# Fitting a nanobody to a putative peptidoglycan-binding protein from Lentzea

A site that mixes acidic and hydrophobic side chains makes competing demands on a binder. Nonpolar surface is favorable to bury, whereas a charged group is costly to take out of water unless it finds a polar partner. Such a site, built largely from loops and strands, lies on the target considered here, a putative peptidoglycan binding domain-containing protein from Lentzea.

Target sequence, which may be one domain of the protein: MTDDWGDEGELSRSTFPNSSATGIWQKVLYADGYLTVNDIDCRFGPGTESATIRWQAARGLGDDGRVGPLTFGRADNQLRATSDPEIFRYDGTNHDEYFLRVNGRYELFPGHVAYYRSISSAC

Starting nanobody (VHH) sequence: QVQLQESGGGLVQPGGSLRLSCAASGFTFSTSSMRWYRQAPGEEREFVAFISSDGILINYADSVKGRFTISRDNGKNTLYLQMNSLKPEDTAVYFCVAGLATGTQSWGQGTQVTVSS

Predicted starting complex, target first:
């Protein structure tokens, strides 16, 4: 998962539903108050879909519960650099959330690159 | 030129403790996230611990949680790993790893830790 979120495909209940990239998206939903910390499980289920629909509707996006380039790119544009070049901050409505990026790739947990095609053991 | 020099490794009995240090130079330590990795003979390198530049974000591998403590002193450009309750499974070369402003990582030469009865 590279520095342009949404470039590698779509997340949904039917597309890459069990993936560490889903975990990255769930951290955004948590930060904006649509999920709890326990919902960050790397599994795109009905709860994540419902939260995604609400997130999209609040931002005037197509609210289909599918995380394509427009949805993921909207969240990506809200990342802010920190003084640490590997750490990016998402200032969510309810929580500040931090994302680690190493060699142009986002990591869900240190040493665990986020992928569309696999789930991390750190989930 | 980036330099990372680990020290404090050695031979210790099971249940013992060691404190590793990593002296850093040639980059802005105070804005770099830092890591410890380890490598046992015949194994791939394994993540051990992470600390952000300001010390607020800290993560550990599950195998070391509760036994190891990562810390840093930005005034001395030094990274630390306090290792308690050591087990034979902790035997490895331990590497200091710096996150650089370029977005890449720099690795030290490593220090040997051997836990043996």
């Amino acid at each position: 998962m590279t520095d342009d979120w949404g470039d590698e495909g779509e997340l949904s209940r039917s597309t890459f539903p069990n993936s560490s990239a889903t975990g990255i998206w769930q951290k955004v939903l948590y930060a904006d108050g649509y999920l709890t910390v326990n919902d960050i499980d790397c599994r795109f289920g009905p709860g994540t879909e419902s939260a995604t629909i609400r997130w999209q509707a609040a931002r005037g996006l197509g609210d289909d519960g599918r995380v394509g380039p427009l949805t993921f790119g909207r969240a990506d544009n809200q990342l802010r650099a920190t003084s640490d070049p590997e750490i990016f901050r998402y200032d969510g409505t309810n929580h500040d959330e931090y994302f680690l990026r190493v060699n142009g790739r986002y990591e869900l947990f240190p040493g665990h690159v986020a992928y569309y095609r696999s789930i991390s053991s750190a989930c | 030129q980036v330099q990372l020099q680990e020290s404090g490794g050695g031979l210790v009995q099971p249940g013992g403790s060691l404190r590793l240090s990593c002296a850093a130079s040639g980059f802005t330590f105070s804005t770099s996230s830092m890591r410890w990795y380890r490598q046992a003979p015949g194994e791939e390198r394994e993540f051990v611990a992470f600390i952000s530049s300001d010390g607020i974000l800290i993560n550990y591998a599950d195998s070391v949680k509760g036994r190891f403590t990562i810390s840093r002193d930005n005034g001395k450009n030094t990274l630390y790993l306090q290792m308690n309750s050591l087990k034979p499974e902790d035997t490895a070369v331990y590497f200091c790893v710096a996150g650089l402003a370029t977005g890449t990582q720099s690795w030290g030469q490593g220090t040997q830790v051997t836990v043996s009865s």

All structures and binding effects described here come from computational prediction, and none is measured. Residues are numbered sequentially along each chain, without an antibody numbering scheme. Each step applies one or more swaps to the best design so far and is judged against it. The starting design has no reliably predicted placement on the target.

## The binder's CDR3 and CDR2

Step 1 swaps G103→Q in CDR3, and the variant underperforms in silico. Neither version of the binder can be placed with confidence, so contacts cannot explain the decline. G103 stays.

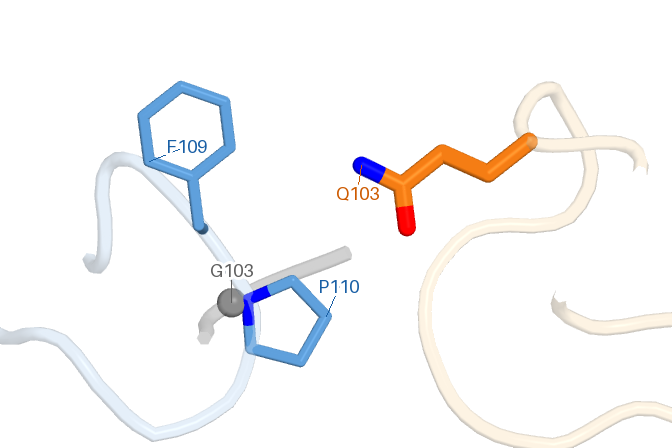
The G103→Q swap near target F109 and P110, with the old binder laid onto the new pose, the old side chain in gray, the new one in orange and target residues in blue. Throughout, dashed lines are the polar contacts of just the one model drawn; the discussion ignores those that don't recur across predictions.

Step 2 combines F50→I in CDR2 with G99→A in CDR3, and computed binding goes down. One swap removes an aromatic ring and the other adds a methyl group. The placement remains uncertain, and the loss cannot be assigned to either. Both are discarded.

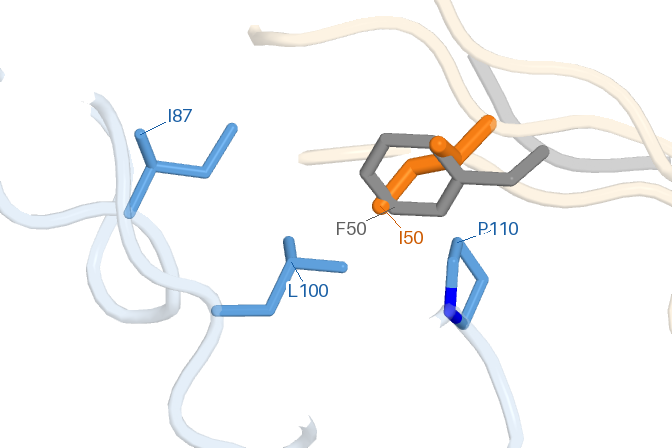
The F50→I swap, shown with target I87, L100 and P110.

With N59→Y in CDR2, step 3 outperforms the starting design in silico by a wide margin. The binder now has a well-defined placement, in which its Y59 lies against target F109 and P110. Aromatic rings pair well with both phenylalanine and proline, so tyrosine plausibly covers this nonpolar loop better than the small, polar asparagine. This variant becomes the best design so far.

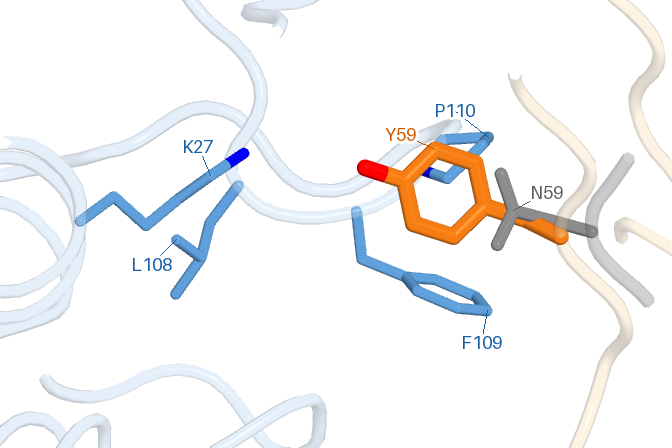
The N59→Y swap, shown with target K27, L108, F109 and P110.

Step 4 introduces S53→N in CDR2 and leaves computed binding about level. Binder S53 rests against target D84 and hydrogen-bonds to it through both backbone and side-chain interactions. Asparagine keeps the packing and the backbone bond, but its other hydrogen bond goes to target S83. One polar partner appears to substitute for another, and S53 is retained.

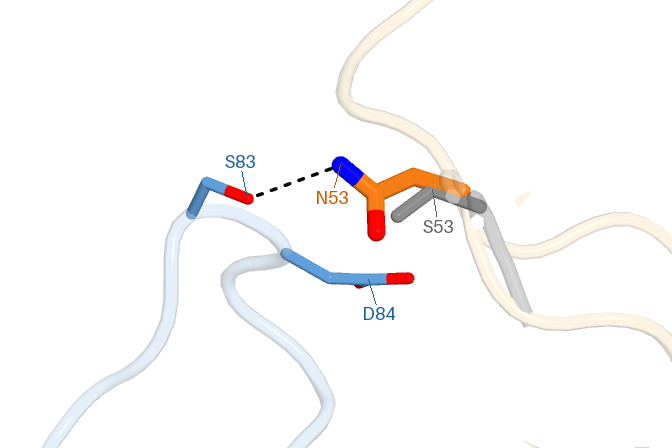
The S53→N swap beside target S83 and D84.

## Binder position 50 and the target's nonpolar surface

In step 5, F50→T sends computed binding sharply down. The ring of binder F50 sits against target I87, L100 and P110, bridging strand and loop residues. With threonine there, the binder no longer has a dependable placement. A short, partly polar side chain probably cannot span that surface, and F50 stays.

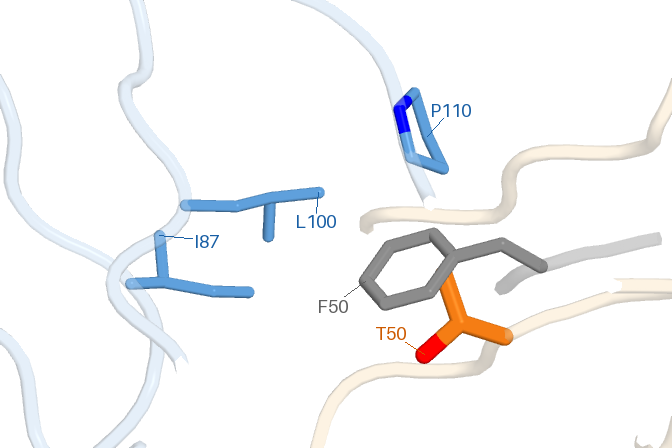
The F50→T swap, shown with target I87, L100 and P110.

Step 6 tries F50→V, which also underperforms heavily in silico. The placement again becomes uncertain. Valine resembles threonine in shape but is wholly nonpolar, so polarity alone does not account for the previous result. The likelier cause in both cases is the loss of phenylalanine's reach and flat face. The swap is dropped.

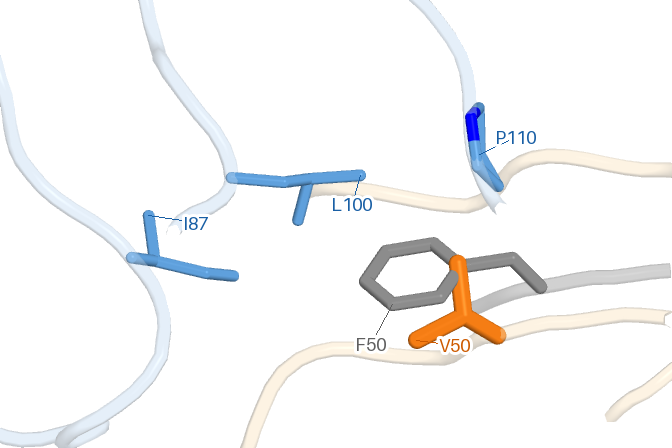
The F50→V swap, shown with target I87, L100 and P110.

Step 7 pairs R35→S in CDR1 with F50→L, and computed binding goes far down. The pair removes both the aromatic ring and the salt bridge from binder R35 to target E86, and no reliable placement remains. Either loss could be damaging, but their shares cannot be separated. R35 and F50 are both kept.

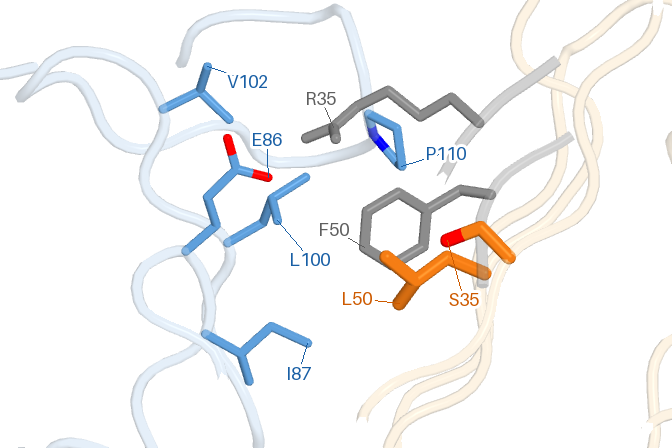
The F50→L and R35→S swaps, shown with target E86, I87, L100, V102 and P110.

## The target's acidic loop and its F109–P110 patch

Step 8 makes T31→I in CDR1 and Q105→H in CDR3, and computed binding goes up. Binder residue 31 lies against target S83 both before and after. Binder Q105 only grazes target E86 and V102, whereas H105 forms a hydrogen bond to E86. That bond is a plausible source of the gain, since a histidine ring can donate to a carboxylate, but this step isolates neither swap. Both enter the best design so far.

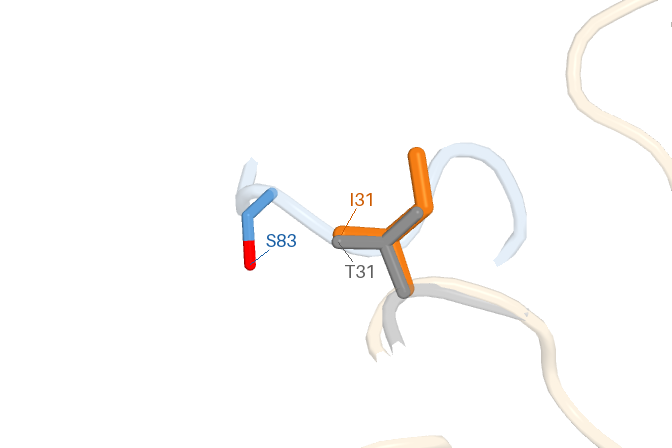
The T31→I swap beside target S83.

Y59→W, the swap in step 9, underperforms in silico. Tryptophan keeps the contacts with target F109 and P110 and also reaches target L100. Elsewhere, binder H105 gains contact with target V102, while binder I56 loses its contact with target Y98. The larger ring may nudge CDR2 into a poorer overall fit despite touching more of the target locally. Y59 stays.

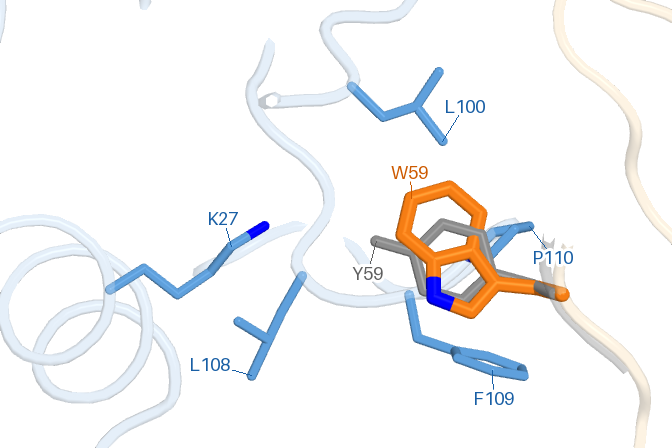
The Y59→W swap, shown with target K27, L100, L108, F109 and P110.

Step 10 swaps H105→G, and computed binding goes down steeply. The hydrogen bond to target E86 disappears, and glycine makes no lasting contact with the target. Binder I31 also leaves target S83, and binder S33 loses its backbone hydrogen bond with target D84. A new backbone bond between binder G103 and target N103 does not make up the difference. H105, which is retained, appears to help seat the binder along the acidic loop, although glycine's flexibility may add to the loss.

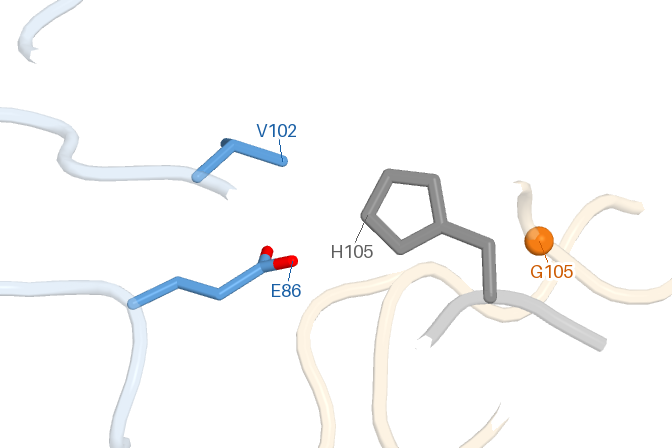
The H105→G swap, shown with target E86 and V102.

## Binder CDR2 and target Y98

In step 11, I56→E together with the reversion Y59→N underperforms in silico. Binder E56 still lies against target Y98, and N59 still meets target F109 and P110, so the binder can be placed without tyrosine in this background. The unchanged partners leave the decline unexplained, though both swaps put more polar groups against largely nonpolar rings. Neither is carried forward.

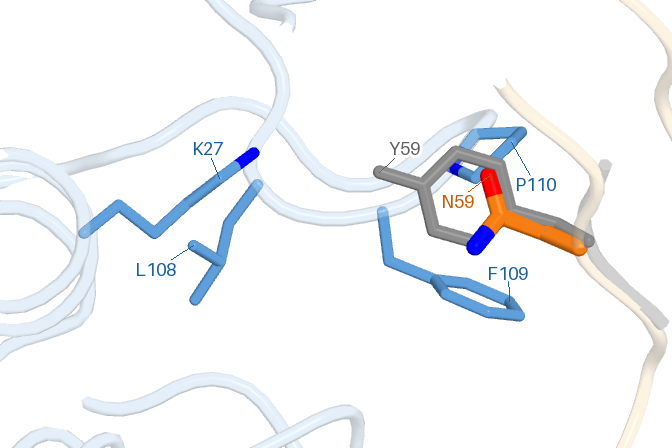
The Y59→N swap, shown with target K27, L108, F109 and P110.

Step 12 brings I56→M and G99→Q, and computed binding goes down by a large amount. Methionine preserves the contact with target Y98. Binder G99 scarcely reaches target E86, whereas glutamine presses against it. The added side chain might crowd a carboxylate already engaged by binder R35 and H105, but a cost from the flexible methionine cannot be excluded. Both swaps are set aside.

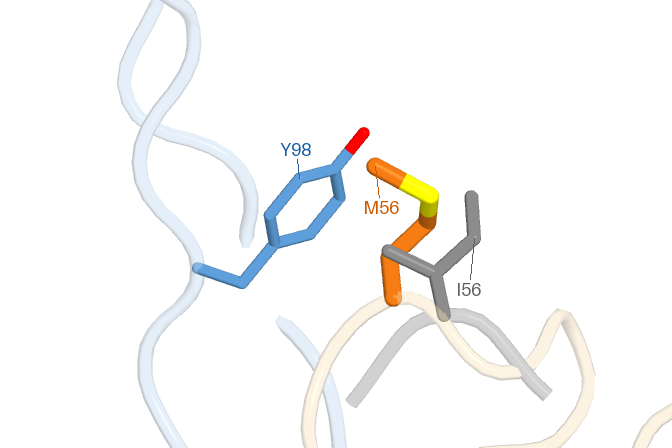
The I56→M swap beside target Y98.

Step 13, with L57→K in CDR2 and L100→F in the binder's CDR3, underperforms badly in silico. Lysine keeps leucine's contact with target Y98. Binder L100 only brushes target P85, and F100 makes similarly light contact with P85 and E86. The binder shifts on the target, losing the contact of its I31 with target S83 and the backbone bond of its S33 with target D84. The new charge, the bulkier ring or both could drive the movement, and the two leucines stay.

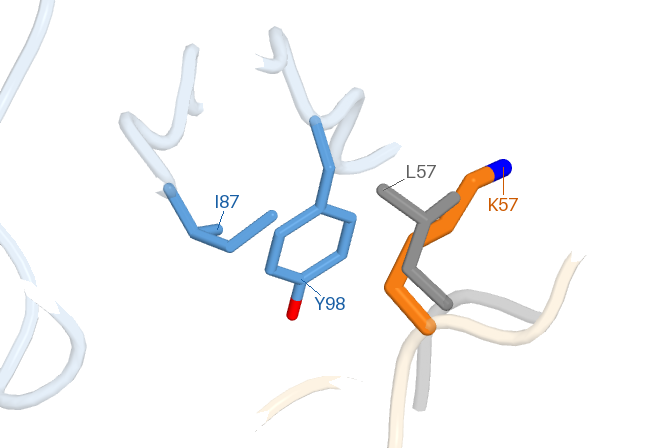
The L57→K swap, shown with target I87 and Y98.

## Binder position 53 and target D84

Step 14 makes the swap S53→T, and computed binding goes sharply down. Threonine keeps the packing and backbone bond with target D84 but loses the side-chain hydrogen bond, even though it has a hydroxyl of its own. Its extra methyl group may prevent that hydroxyl from lining up. Binder I31 parts from target S83, and binder S33 exchanges its backbone bond with D84 for a hydrogen bond to target E86. Added contact between binder H105 and target V102 does not rescue the variant, which is discarded.

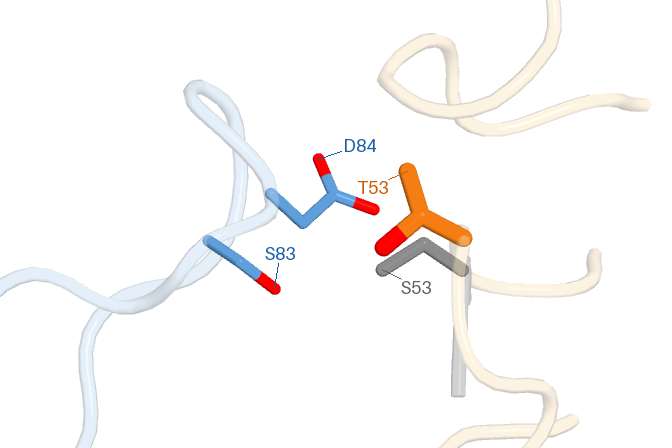
The S53→T swap beside target S83 and D84.

S53→L in step 15 likewise underperforms by a wide margin in silico. Leucine retains the packing and backbone bond with target D84, but its side chain cannot hydrogen-bond. Binder I31 and S33 lose the same contacts as in the previous step, while binder L57 gains target I87 and binder H105 gains target V102. Serine and asparagine, which fare similarly, each make a side-chain hydrogen bond to this loop, and threonine and leucine do not. That bond therefore seems to matter more than size alone, and S53 stays.

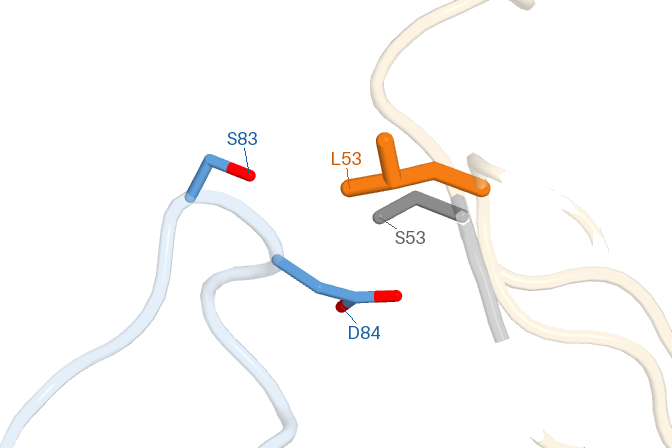
The S53→L swap beside target S83 and D84.

## Around target P85 and I87

Step 16 places A101→K in CDR3, and computed binding is essentially unchanged. Alanine and lysine both make only glancing contact with target P85. The lysine forms no salt bridge with the neighboring acidic residues of the target, which may be why its charge brings no benefit. A101 is retained.

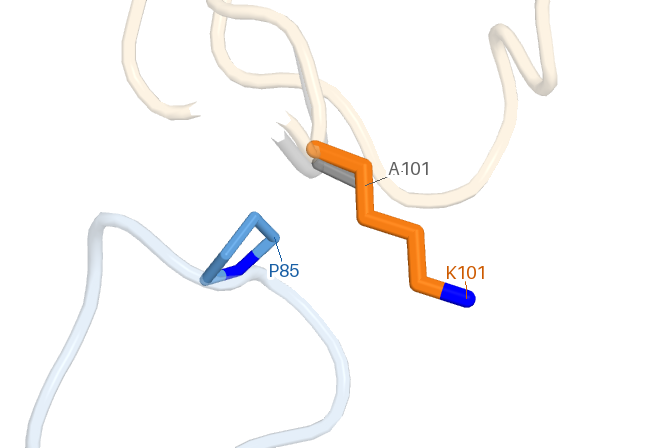
The A101→K swap beside target P85.

In step 17, L57→V outperforms the best design so far in silico. Leucine lies against target Y98, whereas valine contacts both Y98 and target I87. Binder S33 also comes to rest against target E86. The shorter, branched side chain may let CDR2 settle closer to the target's strands. The swap is kept.

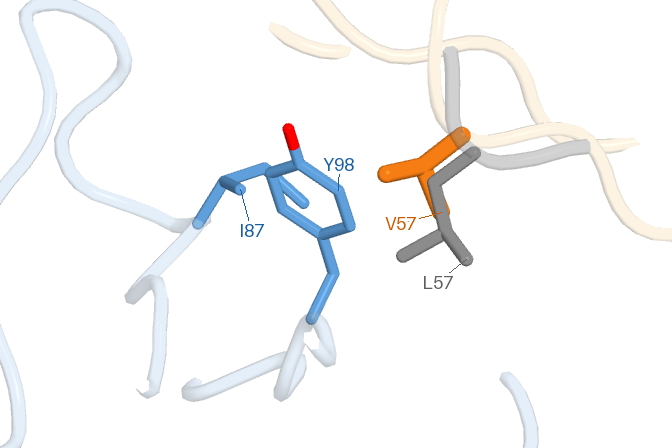
The L57→V swap, shown with target I87 and Y98.

## The interface as a whole

The best design overall carries T31→I, L57→V, N59→Y and Q105→H. It far outperforms the starting design in silico, and its interface is predicted with confidence.

Final nanobody sequence: QVQLQESGGGLVQPGGSLRLSCAASGFTFSISSMRWYRQAPGEEREFVAFISSDGIVIYYADSVKGRFTISRDNGKNTLYLQMNSLKPEDTAVYFCVAGLATGTHSWGQGTQVTVSS

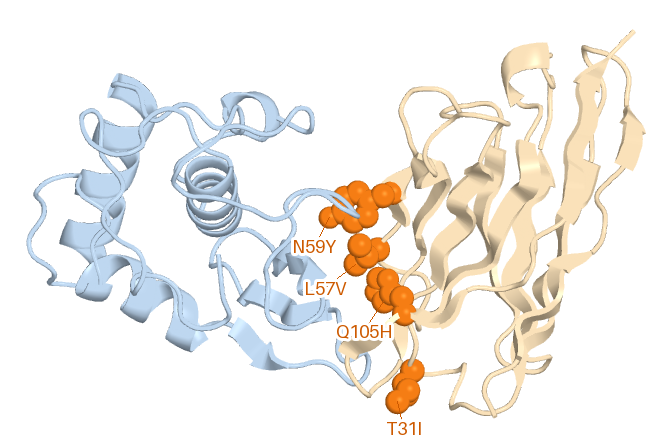
The whole final complex, with the target in pale blue, the binder in pale orange and the side chains that differ from the start as orange spheres.

On the nonpolar part of the site, the predictions favor aromatic side chains of suitable size. Binder F50 spans target I87, L100 and P110, while binder Y59 and the framework residue F47 cover target F109 and P110. Beside them, a compact valine at binder position 57 meets target I87 and Y98, with binder S52 also touching I87 and binder I56 touching Y98. F47 and S52 are never varied and I56 is never varied alone, so their importance is less certain.

Along the acidic loop, the predictions favor well-placed hydrogen-bonding groups. Serine suits binder position 53 opposite target D84, with asparagine a comparable alternative, and histidine suits position 105 opposite target E86 and V102. In the modelled complex, binder S33 also bonds to D84, binder R35 forms a salt bridge with E86, and binder I31 rests on target S83, though no step isolates their contributions.

The predictions disfavor small replacements for F50, tryptophan at binder position 59, threonine or leucine at 53, and glycine at 105. Added bulk at binder positions 99 and 100, and charge at 56 and 57, are suspect only from paired swaps, while a lysine at 101 brings no computed gain. Overall, predicted binding is best when closely fitting hydrophobic side chains cover the nonpolar surface and the hydrogen bonds to target D84 and E86 remain intact.